A phenylalanine in a loop near the N-terminus marked the site on the target, a bacterial molybdopterin synthase sulfur carrier subunit. Beside it lay a hydrophobic patch of strand residues, bordered by charged side chains. The binder was a nanobody (VHH) of 114 residues. All structures and outcomes described here were computed, and none was tested experimentally.

Target sequence: MQIQLFATYRDIVNAKTVDVPVTESMTTIKELLQSLINLFPAFQKELFLDETQLSLKPHVHIFVNGRNIIHLQGLNTPFTFKDEIALIPPVGGG

Starting nanobody: QVQLVESGGGLVQAGGSLRLSCAASGSTFDFDFMGWYRQAPGKQRELVAAIFGGKWTLYADSVKGRFTLSRDNAKNTVYLQMNSLKPEDTAVYYCNVEDDRNYWGQGTQVTVSS

This is the structural model for those sequences.
Amino acid sequence: MQIQLFATYRDIVNAKTVDVPVTESMTTIKELLQSLINLFPAFQKELFLDETQLSLKPHVHIFVNGRNIIHLQGLNTPFTFKDEIALIPPVGGG
Amino acid sequence: QVQLVESGGGLVQAGGSLRLSCAASGSTFDFDFMGWYRQAPGKQRELVAAIFGGKWTLYADSVKGRFTLSRDNAKNTVYLQMNSLKPEDTAVYYCNVEDDRNYWGQGTQVTVSS
Repeated sequence: MQIQLFATYRDIVNAKTVDVPVTESMTTIKELLQSLINLFPAFQKELFLDETQLSLKPHVHIFVNGRNIIHLQGLNTPFTFKDEIALIPPVGGG
Repeated sequence: QVQLVESGGGLVQAGGSLRLSCAASGSTFDFDFMGWYRQAPGKQRELVAAIFGGKWTLYADSVKGRFTLSRDNAKNTVYLQMNSLKPEDTAVYYCNVEDDRNYWGQGTQVTVSS
């Protein structure tokens, strides 16, 4: 599953995109982000407020097909392999 | 190297309008991300509006319906039309673009008086 990255998130991966392993049982954005963190542990502190992973940090922007997940089902937002997913940090690079 | 030239900020009464411009030089107008952030005194810089992923346009909830992002590819310029301005829109507005590198403008002050 490919995720588009921007600003400081590109620095973590050293690329504009990352291919994240997904299984048939992975259906939500939360599970996708957990798989991303398994590849790149630095995303834990960049994305989540704390180790419980119940809440995103303020102004972390996650988009599914151009719609922010705060207007969908939040971390429980479902995704498919056809979806375009983007992560934009609260403060741009710089 | 990309250079960003911001313009259009200023002082306006509540309910008024401003149009911010950000002209990019030194590159093609084919950025992965093009948009505006703002920073009010004592607050973190926040995303206001952007075009990203080659086709998606986003707006912060606080500005949706009042601000319109547009671009003119021939002039390598992105615009932020700000209508129905409120005092809480007072901030320094920063243009941001990204391709292989991340570029920031110097910022333009927008002040909305009550």

Numbering runs sequentially along each chain and follows no antibody scheme. In the starting model, nanobody Phe33 (CDR1) and Phe52 (CDR2) met that phenylalanine, target Phe6, while acidic residues of CDR1 and CDR3 faced target Arg10 and Lys16. Each step made substitutions in the template, the best nanobody up to that point, and was compared with it.

## Step 1: W56T and E98W

W56T in CDR2 with E98W in CDR3 was predicted to be strongly deleterious. Nanobody Trp56 had rested on target Asn65 and Gly66 and hydrogen-bonded to Glu84. Nanobody Glu98 had lain against target Arg10, forming a salt bridge with it and a hydrogen bond to the Ala7 backbone. The variant could not be placed reliably, perhaps because threonine covers little surface and tryptophan cannot pair with a positive charge as a carboxylate does.

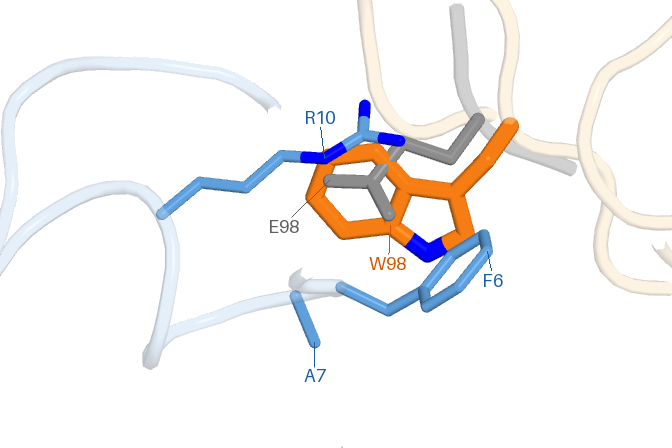
E98W near target Phe6, Ala7 and Arg10, with the old side chain in gray, the new one in orange and target residues in blue. In every panel, a dashed line is a polar contact in that particular model; a bond that most other predictions lack is treated as absent in the text.

## Step 2: F52V and N102L

The pair F52V (CDR2) and N102L (CDR3) was computed to be unfavorable. Nanobody Phe52 had spanned target Phe6, Phe63, Ala86 and Ile88, whereas valine reached only Phe6, probably leaving the hydrophobic patch underfilled. Position 102 exchanged target Gly93 for Ala7. Framework Arg45 and Trp104 gained contact with target Val91, but Trp104 lost its hydrogen bond to the Gly93 backbone.

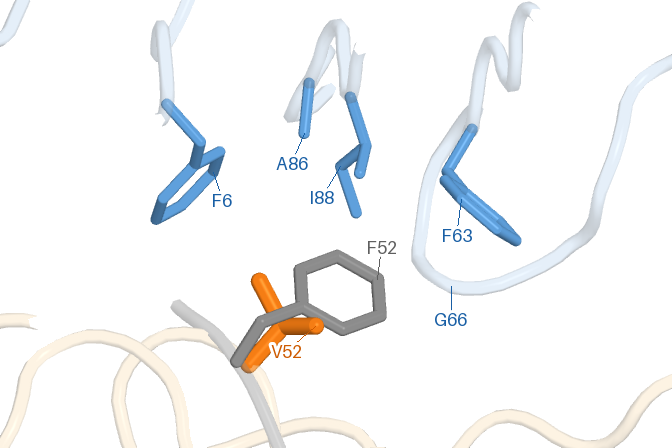
F52V with target Phe6, Phe63, Ala86 and Ile88.

## Step 3: G53A and E98P

Combining G53A in CDR2 with E98P was predicted to impair binding severely, and no dependable complex emerged. Nanobody Gly53 had only grazed target Gln4 and Phe6. Proline at 98 removed the charge facing target Arg10 and would constrain the CDR3 backbone, making it the likelier cause, although the two were not separated.

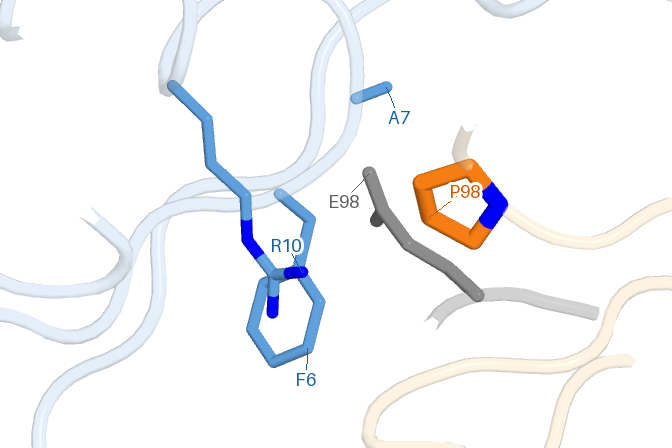
E98P with target Phe6, Ala7 and Arg10.

## Step 4: D32V and K55F

D32V (CDR1) and K55F (CDR2) together were computed to be highly unfavorable. Nanobody Asp32 had formed salt bridges with target Arg10 and Lys16, and nanobody Lys55 with target Glu84. Neither hydrophobic replacement could supply such pairing, which may explain why the binding mode became uncertain.

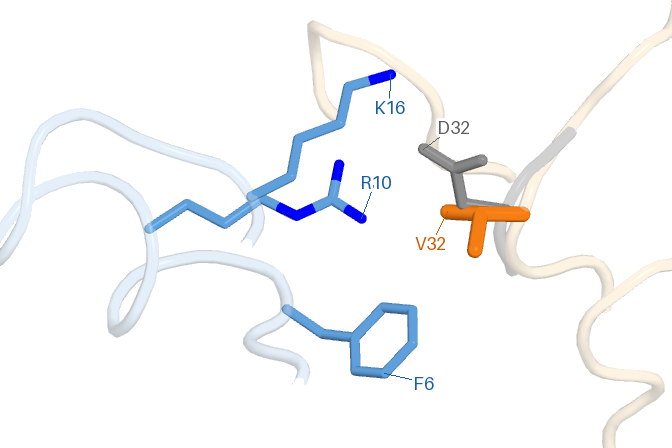
D32V with target Phe6, Arg10 and Lys16, the variant superposed on the template's pose.

## Step 5: L58S and D100P

L58S in CDR2 with D100P in CDR3 was predicted to be deleterious. Serine, like leucine, contacted target Phe63, but proline made no lasting contact where aspartate had paired with target Lys16. The backbone of nanobody Asp99 also lost its hydrogen bond to target Arg10, suggesting that proline disturbed the loop.

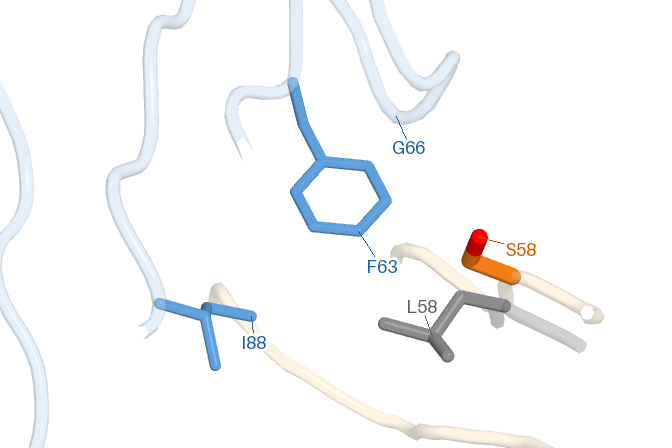
L58S with target Phe63, Gly66 and Ile88.

## Step 6: W56Y and E98D

The substitutions W56Y and E98D were predicted to impair binding. The nanobody adopted a different pose, in which its Tyr56 lay on target Phe6, Phe63, Ala86 and Ile88, the patch that Phe52 occupied in the template. Nanobody Asp98 found no stable partner. Both changes were chemically conservative, yet together they did not preserve the binding mode.

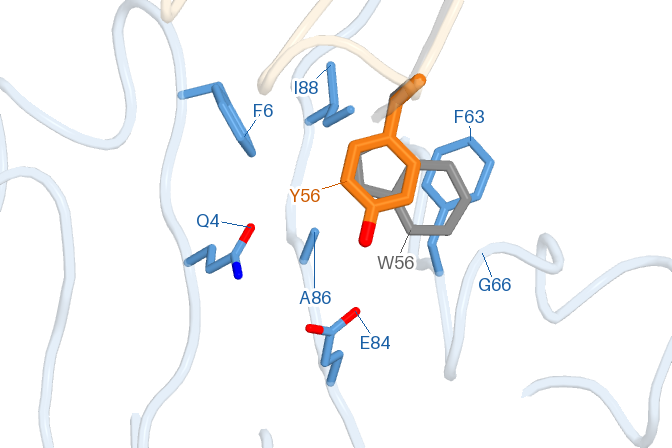
W56Y with target Phe6, Phe63, Gly66, Glu84, Ala86 and Ile88, the template superposed on the new pose.

## Step 7: D32I and F33K

Changing adjacent CDR1 residues through D32I and F33K was computed to be very unfavorable, and the model did not settle on a pose. Isoleucine removed the charge that had paired with target Arg10 and Lys16. Lysine put a positive charge where nanobody Phe33 had met target Phe6 and Ile88, a likely mismatch with that nonpolar surface.

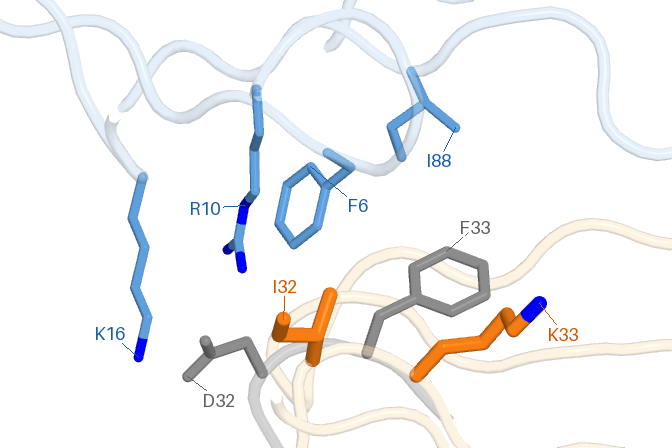
D32I and F33K with target Phe6, Arg10, Lys16 and Ile88.

## Step 8: F33Y and E98D

F33Y with E98D was predicted to be strongly deleterious. No reliable complex was obtained, although tyrosine only added a hydroxyl to the ring facing target Phe6 and Ile88, and aspartate only shortened the acid facing Arg10. One or both positions appeared to need a close fit.

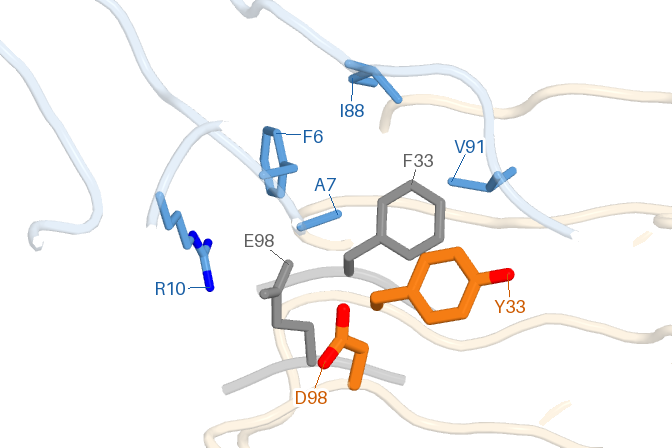
E98D and F33Y with target Phe6, Ala7, Arg10, Ile88 and Val91.

## Step 9: F33L and N102T

Introducing F33L and N102T was predicted to impair binding greatly. Leucine kept nanobody position 33 hydrophobic but lacked the flat ring that had met target Phe6 and Ile88. Threonine replaced an asparagine lying against target Gly93. The pose was too uncertain for new contacts to be assigned.

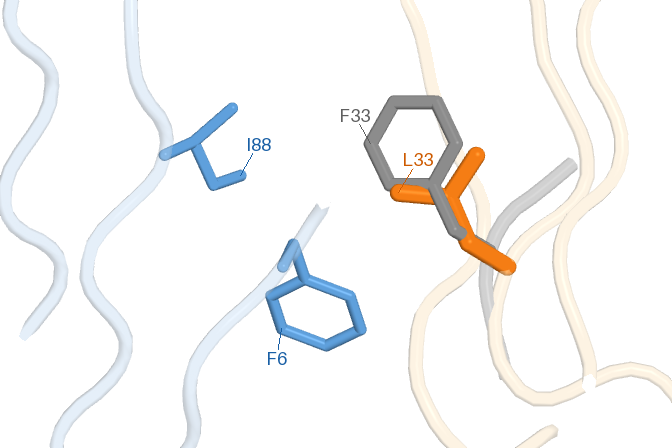
F33L with target Phe6 and Ile88.

## Step 10: D99E and D100Q

In CDR3, D99E with D100Q was computed to be unfavorable. The backbone of nanobody Glu99 kept the hydrogen bond to target Arg10 and added one to Lys16, but Gln100 merely brushed Lys16, giving up the salt bridge. Nanobody Leu58 gained contact with target His61, while Trp56 lost its hydrogen bond to target Glu84. The polar losses may have outweighed the gains.

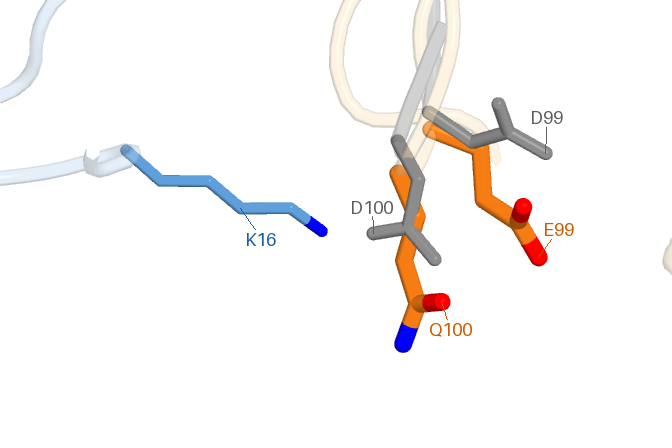
D99E and D100Q with target Lys16.

## Step 11: L58V and D100N

L58V with D100N was predicted to improve binding, and the variant became the template. Valine stayed against target Phe63, and asparagine replaced the salt bridge to target Lys16 with a hydrogen bond. Framework Gln44 gained contact with target His59, and Trp104 moved from target Gly92 and Gly93 to Val91. These shifts suggested a subtly better seating, though the contacts did not show which substitution was responsible.

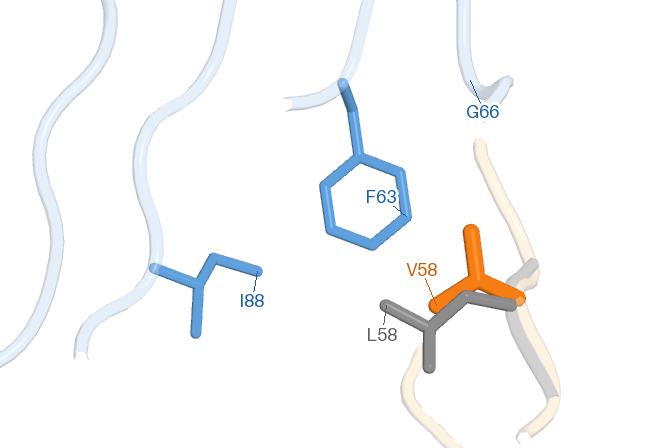
L58V with target Phe63, Gly66 and Ile88.

## Step 12: G53L and D99Q

G53L with D99Q was predicted to be beneficial, and both were carried forward in the template. Where glycine had hardly reached the target, nanobody Leu53 lay against its Gln4, Phe6 and Glu84, plausibly filling vacant space at the edge of the patch. Framework Gln44 gained a hydrogen bond to the target Val91 backbone. The backbone of nanobody Gln99 bonded to target Lys16 as well as Arg10, but Glu99 had done so in step 10 without a net benefit.

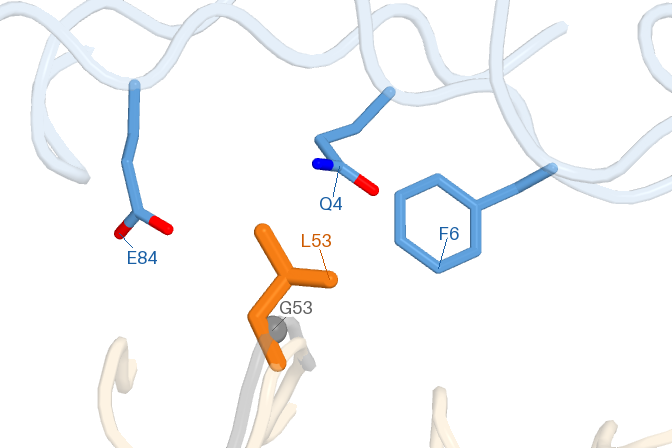
G53L with target Gln4, Phe6 and Glu84.

## Step 13: F33W and L53Y

Enlarging two side chains through F33W and L53Y was computed to be highly unfavorable. Nanobody Trp33 still met target Phe6 and Ile88, while Tyr53 kept target Gln4 and Phe6 but lost Glu84. Framework Gln44 and Arg45 both lost hold of target Val91, so the added bulk may have shifted the nanobody.

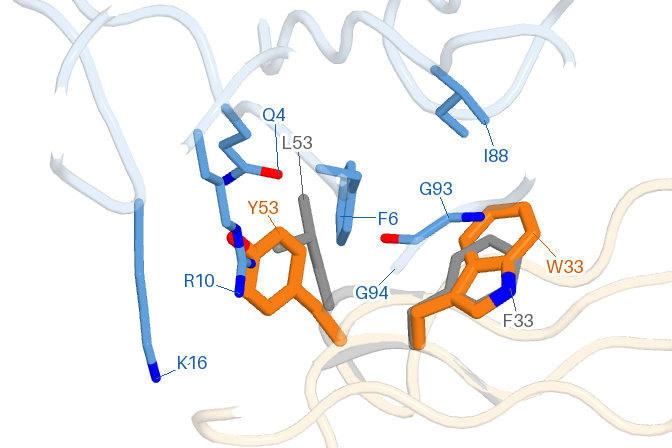
L53Y and F33W with target Gln4, Phe6, Arg10, Lys16 and Ile88.

## Step 14: E98D and N102L

E98D with N102L was predicted to impair binding markedly. Nanobody Asp98 retained the salt bridge to target Arg10 and the hydrogen bond to the Ala7 backbone, but no longer packed against Arg10. Leucine at 102 contacted target Ala7, which asparagine had only skimmed in this template, and framework Gln44 lost its bond to target Val91. These modest changes did not fully explain so large an effect.

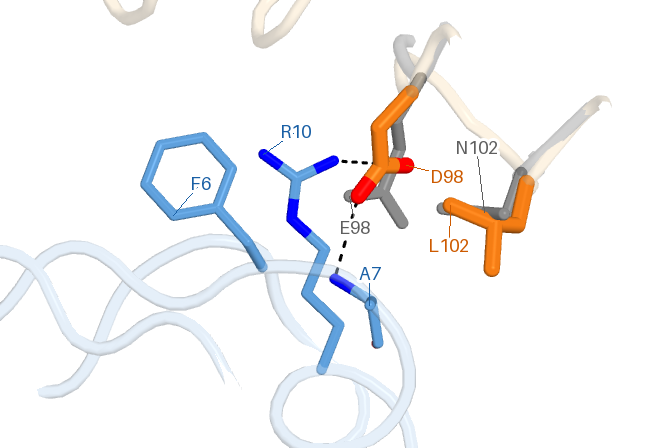
E98D and N102L with target Phe6, Ala7 and Arg10.

## Step 15: V58L and N100D

V58L and N100D, which reversed step 11, were predicted to be strongly deleterious. Leucine still contacted target Phe63, but aspartate did not recover its salt bridge to target Lys16. Nanobody Gln44 and Arg45 lost their contacts in the region of target His59 and Val91, while Tyr37, Asn102 and Trp104 gained contacts with the glycine tail of the target. The step 11 pair thus still mattered in the newer background.

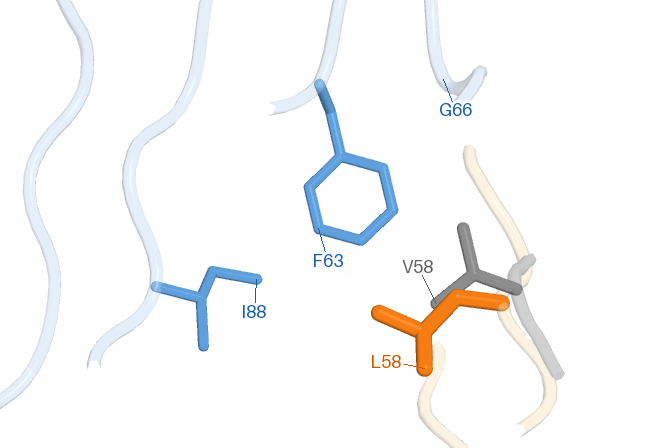
V58L with target Phe63, Gly66 and Ile88.

## Step 16: D32E and E98D

Exchanging the two acids through D32E and E98D was computed to be very unfavorable and gave no trustworthy pose. Both charges were conserved, but one side chain grew and the other shrank. Pairing with target Arg10 and Lys16 therefore seemed to depend on where the carboxylates sat.

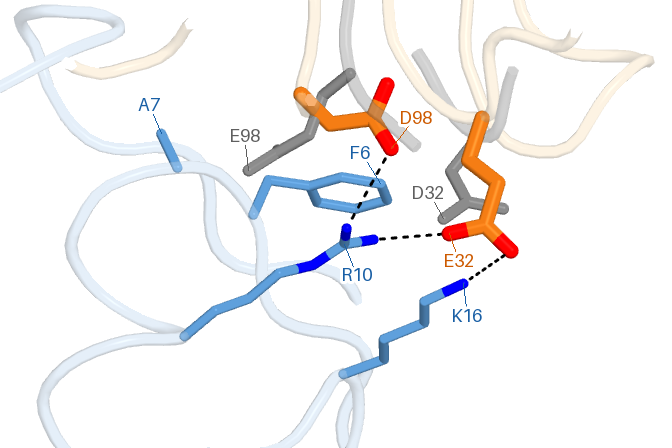
D32E and E98D with target Phe6, Ala7, Arg10 and Lys16.

## Step 17: F33V and N102W

F33V with N102W was predicted to impair binding severely, leaving the nanobody's placement unresolved. Valine offered much less surface to target Phe6 and Ile88 than phenylalanine had, and tryptophan added bulk near target Ala7. Either could have contributed.

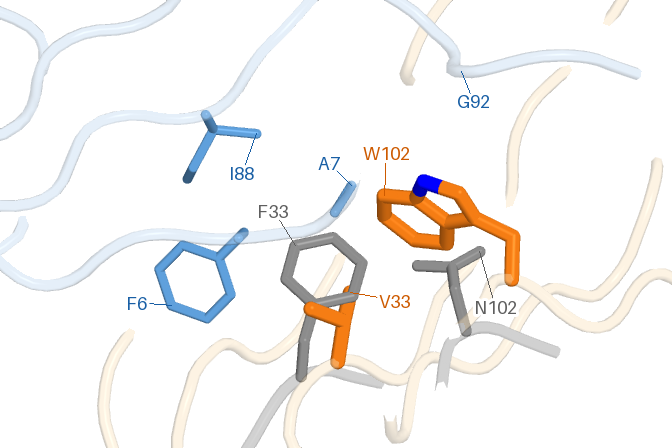
F33V and N102W with target Phe6, Ala7, Ile88 and Gly92.

## Step 18: F33L and N100S

The combination of F33L and N100S was predicted to be highly deleterious. Leucine reached target Phe6 but not Ile88, and serine did not sustain the hydrogen bond to target Lys16. Nanobody Gln99 also lost its bond to Lys16, and Gln44 its bond to target Val91, although Glu98 gained contact with target Phe6. Both replacements appeared too small for their sites.

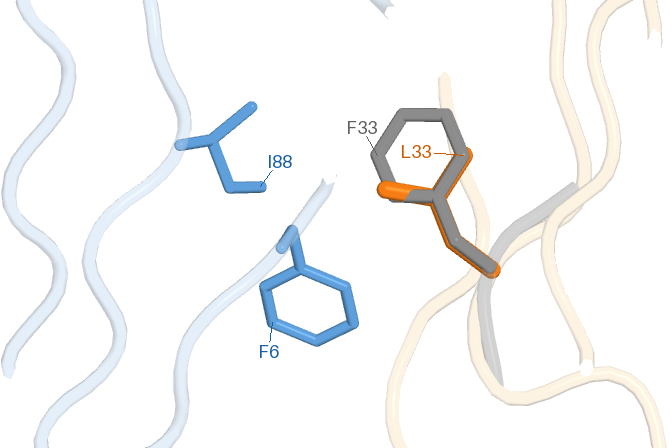
F33L with target Phe6 and Ile88.

## Step 19: L53V and V58F

L53V with V58F was computed to be strongly unfavorable. Nanobody Val53 kept target Gln4 and Phe6 but fell short of Glu84, while Phe58 reached target His61 as well as Phe63. Nanobody Trp56 gained packing against target Phe63 and Glu84, and Tyr37 against Gly92, but Gln44 and Arg45 lost their contacts in the His59 and Val91 region of the target. The new packing may have come at the cost of the framework's seating.

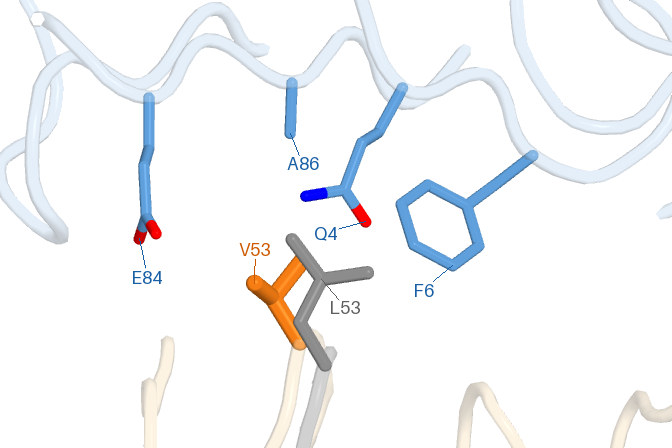
L53V with target Gln4, Phe6, Glu84 and Ala86.

## The resulting design

The best design was the template from step 12, carrying G53L, L58V, D99Q and D100N. It was predicted to bind far better than the starting nanobody, and its interface was modelled with confidence.

Final nanobody: QVQLVESGGGLVQAGGSLRLSCAASGSTFDFDFMGWYRQAPGKQRELVAAIFLGKWTVYADSVKGRFTLSRDNAKNTVYLQMNSLKPEDTAVYYCNVEQNRNYWGQGTQVTVSS

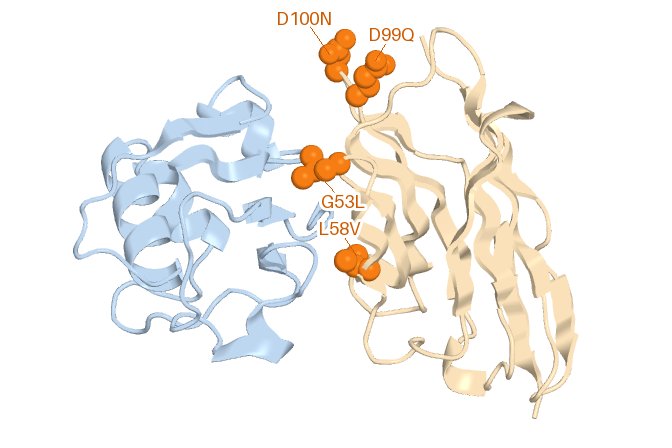
The whole final complex, with the target in pale blue, the nanobody in pale orange and side chains that differ from the start as orange spheres.

## What the predictions favored

Because substitutions came in pairs, preferences at single positions remained inferences. On the hydrophobic patch of target Phe6, Phe63, Ala86 and Ile88, the predictions favored phenylalanine at nanobody positions 33 and 52. Every variant that altered either scored below its template, even with another aromatic at 33. Medium or small aliphatic side chains suited the margins, with Leu53 beside target Gln4, Phe6 and Glu84, and Val58 on target Phe63.

At target Arg10 and Lys16, the favored arrangement was nanobody Asp32 and Glu98, each at its original length, with neutral amides at Gln99 and Asn100. Nanobody Lys55 and Trp56 supplied a positive charge and a hydrogen-bond donor to target Glu84. The framework completed the interface, with Tyr37, Gln44, Arg45 and Trp104 around target Val91, Leu47 on target His61 and Asp61 bonded to target His71.

The predictions argued against removing or resizing the acids at nanobody positions 32 and 98, placing proline at 98 or 100, crowding 53 or 58 with aromatic rings, and accepting local gains that loosened the framework's hold on target Val91.